A binder for this site on a bacterial Fido domain-containing protein faces a mixed chemical problem. The surface is largely helical, with greasy side chains lying among charged ones, so the binder has to cover the hydrophobic parts without stripping water from polar groups and leaving them unpartnered.

The target sequence: MPNEGIQFLSVDEAIAIHDRLIERFGGKSGIRDKGLLESALFRPQTGYYDDIAELAAALFESLILNHAFVDGNKRVAFFATDTFLRLNGWKLSVETESAHTFIVGMLERGDCSYERLLPWIKESLVRI

The starting nanobody: QVQLVESGGGLVQAGGSLRLSCAASGSTSGILITGWYRQAPGKQRELVAAIALGDTTNYADSVKGRFTISRGNAKNTVYLQMNSLSVEDTAVYYCAALDVSGFSLDVSSGDYPYWGQGTQVTVSS

Residues are numbered sequentially along each chain, not by an antibody scheme. All structures and binding outcomes here come from computation, not measurement. Each design is made from the best one so far, the incumbent, and compared with it.

The first design combines A52L and G54L in CDR2 with L105F in CDR3. Beforehand, binder Ala52 rests against target Glu13, while Gly54 and Leu105 make backbone hydrogen bonds to target Glu13 and His100, respectively. Introducing these mutations greatly increases predicted affinity, and the design becomes the incumbent. Both hydrogen bonds survive. Leu52 now reaches target Thr83 and Leu87, Leu54 covers target Asp12, Glu13 and Ala16, and Phe105 settles among target Lys74, Arg75, His100, Ile103 and Val104. The larger side chains probably help by burying more surface, though none can be credited alone.

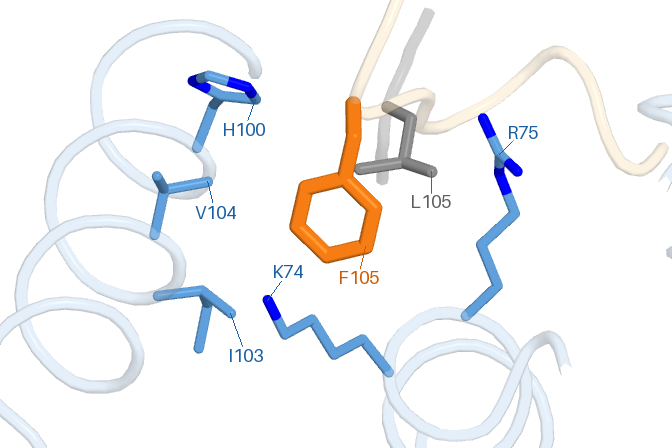
L105F beside target Lys74, Arg75, His100, Ile103 and Val104, with the old side chain gray, the new one orange and target residues blue. Throughout, dashed lines are the polar contacts of just the one model drawn; the text follows the consensus of the predictions, so the two can differ.

N58S shortens a CDR2 asparagine that touches target Gln7 and Leu87 and hydrogen-bonds to Asn88 and the Leu87 backbone. The modelled interaction suffers, so Asn58 stays. Serine keeps both interactions with Leu87 but loses Gln7 and Asn88, suggesting that it is too short to span these partners.

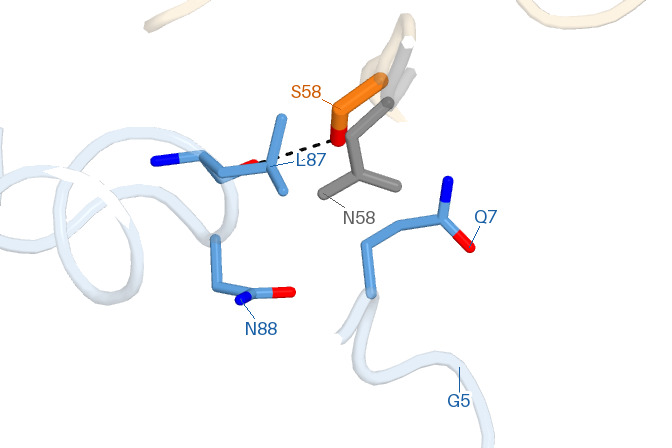
N58S with target Gln7, Leu87 and Asn88.

F103W enlarges a CDR3 ring lying against target Phe78, Thr96, Ala99 and His100. Set against the incumbent, its predicted binding is judged about equivalent, and the mutation is not kept. Of those partners, tryptophan retains only Phe78, so a bigger ring need not reach more of the target.

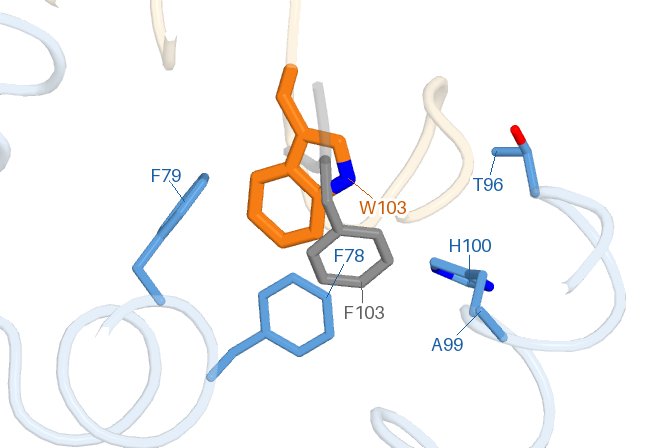
F103W with target Phe78, Thr96, Ala99 and His100.

The next design joins L53F and T56M in CDR2 with D111T in CDR3. Binder Leu53 lies on target Ala16, Ile17 and Arg20, Thr56 touches target Gln7, and both hydrogen-bond to target Glu13. Asp111 only grazes target Arg86 and Val94. Following these mutations, the nanobody is predicted to bind far more weakly, and the incumbent stands. The variant cannot be placed reliably on the target. Losing the threonine hydroxyl or crowding in a phenyl ring could be responsible, but the effects cannot be separated.

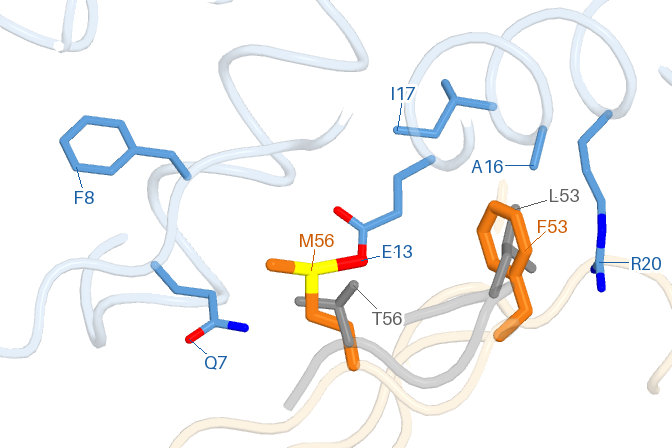
L53F and T56M with target Gln7, Glu13, Ala16, Ile17 and Arg20.

N58I puts a hydrocarbon in place of the binder amide that bonds to target Leu87 and Asn88. This variant is predicted to bind far worse and is dropped. No dependable binding geometry emerges. Unlike asparagine or serine, isoleucine has no side-chain group to offer the Leu87 backbone, which may explain the heavier penalty.

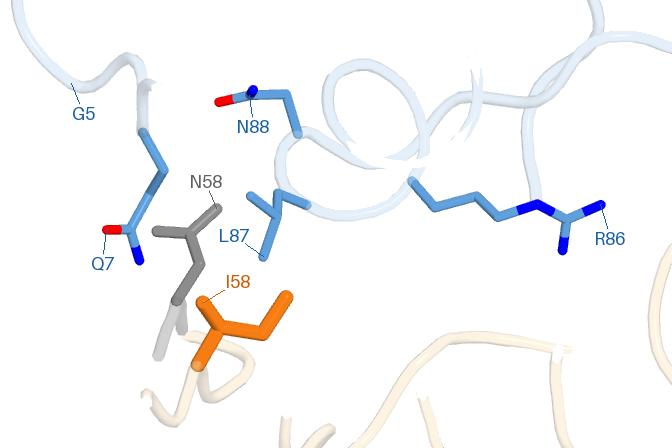
N58I with target Gln7, Arg86, Leu87 and Asn88.

D106P replaces a CDR3 aspartate that merely brushes target Phe25. The variant is expected to gain a great deal of affinity and becomes the incumbent. Proline itself makes no lasting contact, but the interface shifts. Binder Thr28 and Ser101 gain backbone hydrogen bonds to target Arg20 and Arg24, respectively, and binder Phe103 meets target Phe25, while some other packing is lost. Because proline restricts the backbone, it may favor a loop shape that fits the site.

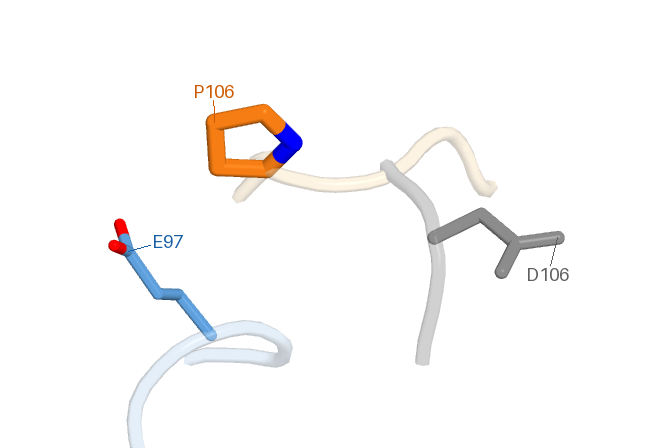
D106P near target Glu97, with the old binder laid onto the new pose.

N58I is now tried in this incumbent, where Asn58 still touches target Gln7 and Leu87 and bonds to the Leu87 backbone, but no longer to Asn88. Introducing it sharply decreases predicted affinity, and it is discarded. Again the complex has no trustworthy arrangement, which suggests that the bond to Leu87, or the fit around it, matters more than the bond to Asn88.

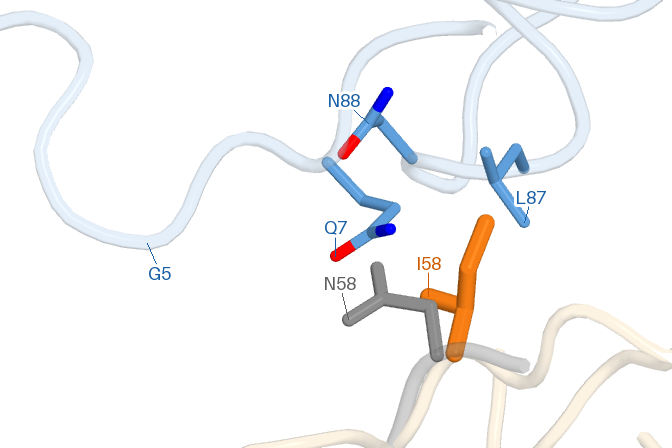
N58I laid onto the earlier design's pose, with target Gln7, Leu87 and Asn88.

T28S, L52F and F103L alter one residue in each CDR. Thr28 has its backbone bond to target Arg20, Leu52 sits against target Glu13 and Leu87, and Phe103 touches target Phe25 and Phe79, with a backbone bond to Arg24. The computed interaction suffers badly, so none is kept. Ser28 loses steady contact, Phe52 shifts onto target Thr83, Arg86 and Leu87, and Leu103 keeps only Phe79. Binder residues 31 to 33 also lose contacts. A bulky ring at 52 may disturb CDR1, though the smaller residue at 103 could also contribute.

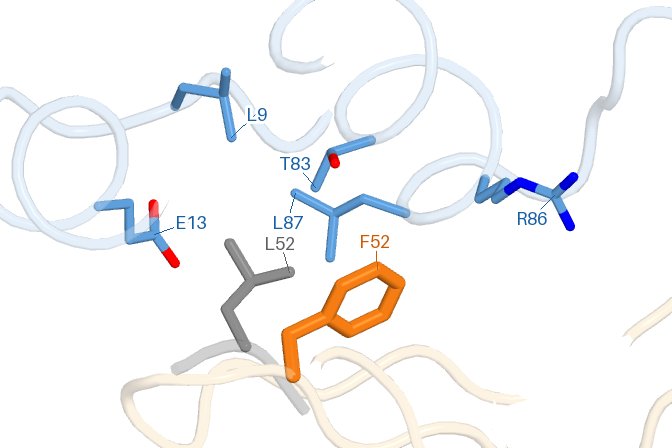
L52F with target Glu13, Thr83, Arg86 and Leu87.

T28S alone removes a methyl group from the CDR1 residue with that backbone bond to target Arg20. Its predicted binding is judged comparable to the incumbent's, and Thr28 stays. Serine only skims Arg20, so this bond appears dispensable. The previous loss more likely arose from L52F, F103L or the combination.

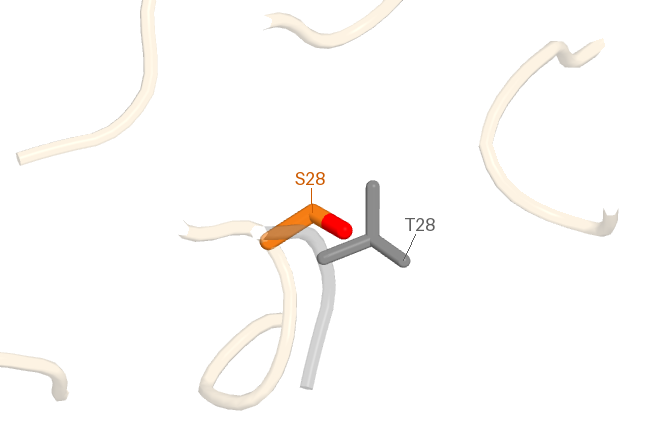
T28S, with no target residue close enough to be drawn.

S101Y places a large ring at a CDR3 position that has a backbone hydrogen bond to target Arg24. Following this mutation, the modelled nanobody binds more weakly, and Ser101 is retained. Tyrosine leans on Arg24 but loses the bond, and binder Thr28 loses its bond to target Arg20. New contacts, including a salt bridge from binder Asp111 to target Lys91, apparently do not compensate.

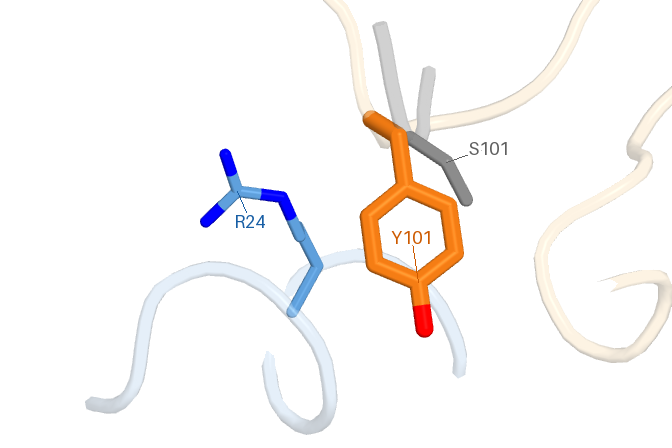
S101Y with target Arg24.

I31W, L52Q and D111H come together. Ile31 in CDR1 has a backbone bond to target Arg20, Leu52 touches target Glu13 and Leu87, and Asp111 has no regular partner. The variant is predicted to bind far worse and is set aside. It finds no convincing position on the target, so contacts cannot explain the loss. A polar amide beside Leu87 and the bulk of tryptophan are both plausible causes.

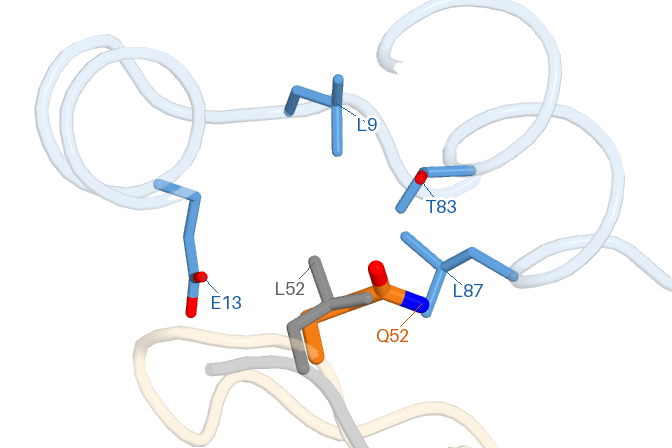
L52Q laid onto the earlier design's pose, with target Glu13, Thr83 and Leu87.

Another design carries I33L in CDR1 with F105L and V107T in CDR3. Ile33 covers target Thr83, Arg86 and Leu87, Phe105 rests on target Arg75, and Val107 lightly touches target Thr96. The variant is expected to lose affinity and is not adopted. Leu33 keeps the same partners, but Leu105 and Thr107 make no persistent contact, and the backbone bonds of binder Thr28 and Ser101 disappear. Removing the ring at 105 is a reasonable suspect, although it is not tested alone.

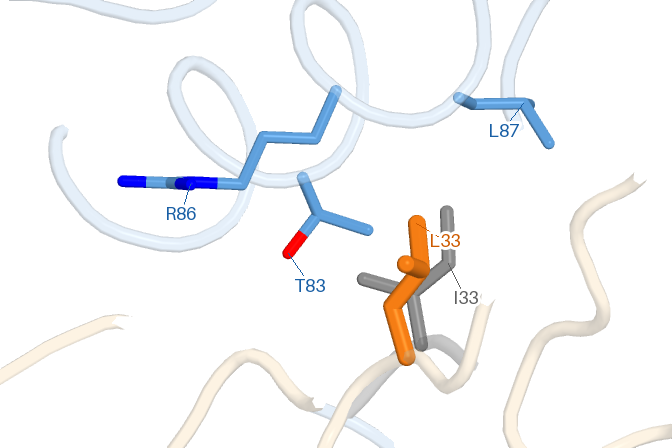
I33L with target Thr83, Arg86 and Leu87.

P113D exchanges a CDR3 proline with no stable target contact for an acid. Introducing it increases predicted affinity, making this design the incumbent. Asp113 lies against target Arg86 and Lys91 and forms salt bridges with both. This charge pairing probably accounts for the gain, which comes even though binder Thr28 gives up its bond to target Arg20.

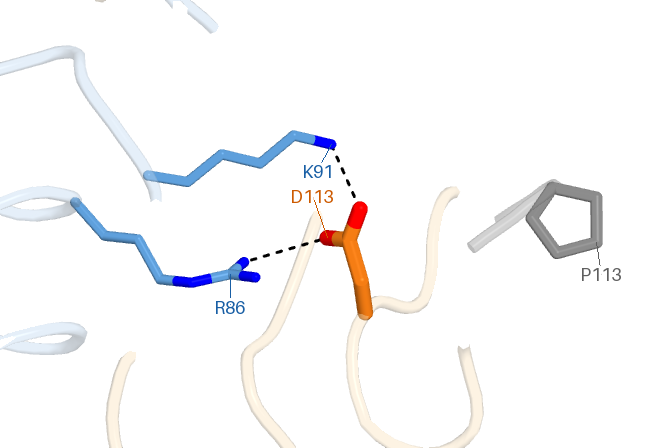
P113D with target Arg86 and Lys91, the old binder laid onto the new pose.

S29T, L53N and V107I are then combined. Ser29 in CDR1 has a backbone bond to target Arg20, Leu53 covers target Ala16, Ile17 and Arg20, and Val107 now sits against target Thr96. The modelled interaction is essentially unaffected, and the incumbent remains. Thr29 keeps its bond, and Asn53 trades Ala16 and Ile17 for a hydrogen bond to Arg20. Ile107 meets target Phe78, Val94 and Val104, with a backbone bond to His100. Gains and losses may be cancelling.

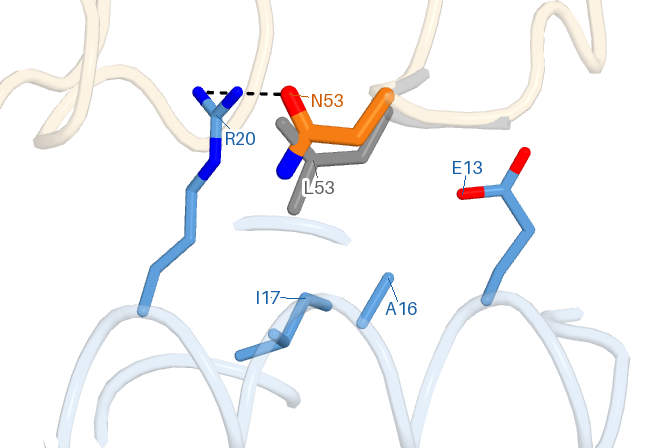
L53N with target Glu13, Ala16, Ile17 and Arg20.

V107H swaps the binder valine on target Thr96 for a polar ring. Compared with the incumbent, its computed binding is judged much the same, so Val107 stays. Histidine makes only glancing contact with target His100, implying that the valine's packing contributes little.

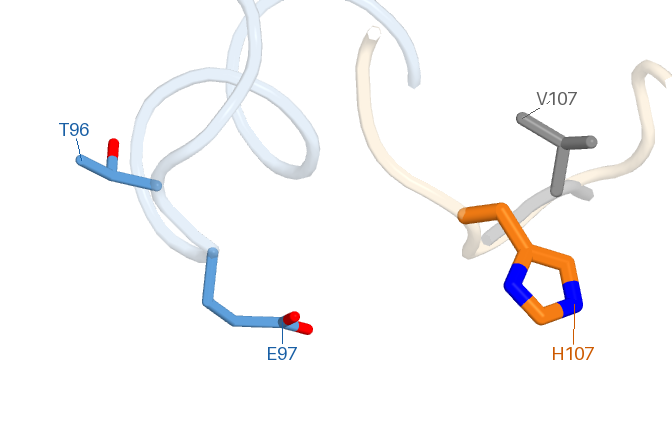
V107H with target Thr96 and Glu97.

A50R puts a long, charged side chain where a CDR2 alanine touches target Leu87. The variant is expected to lose much of its affinity and is rejected. No reliable complex is obtained; arginine probably lacks both room and a suitable polar partner in this spot.

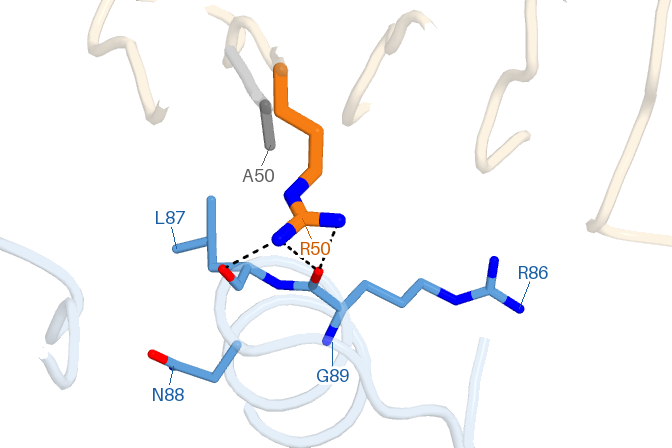
A50R with target Arg86, Leu87, Asn88 and Gly89.

The best design overall carries A52L, G54L, L105F, D106P and P113D. It is predicted to bind far better than the starting nanobody, and its interface is modelled with confidence.

Its sequence: QVQLVESGGGLVQAGGSLRLSCAASGSTSGILITGWYRQAPGKQRELVAAILLLDTTNYADSVKGRFTISRGNAKNTVYLQMNSLSVEDTAVYYCAALDVSGFSFPVSSGDYDYWGQGTQVTVSS

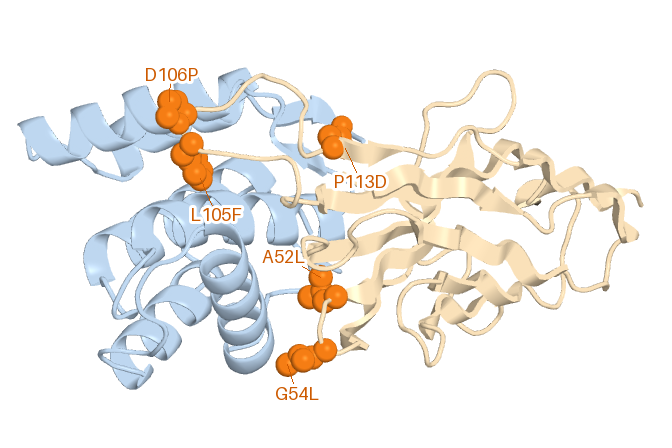
The whole final complex, with the target pale blue, the binder pale orange and side chains that differ from the start as orange spheres.

The predictions favor a close hydrophobic fit around target Leu87, supplied by binder Ile33, a small Ala50 and Leu52, with Asn58 hydrogen-bonding to the target backbone. Along the target helix bearing Glu13 and Arg20, binder Leu32, Leu53 and Leu54 provide packing, while Thr56 and backbone bonds involving CDR1 and CDR2 satisfy polar groups. Position 53 can accept asparagine, at least alongside other mutations.

In CDR3, the favored pattern is hydrophobic Val100 and aromatic Phe103 over target Phe25 and Phe79, Ser101 with its backbone bond to target Arg24, and Phe105 against target Arg75 and His100. Proline at 106 probably shapes the loop, and an acid at 113 pairs with target Arg86 and Lys91. These two gains are shown individually, whereas Leu52, Leu54 and Phe105 are supported only as a group.

The predictions argue against arginine at binder position 50, serine or especially isoleucine at 58, and tyrosine at 101. With less certainty, because these mutations come in combinations, they also discourage an aromatic or polar residue at 52, phenylalanine at 53 together with methionine at 56, and trading the rings at 103 or 105 for leucine.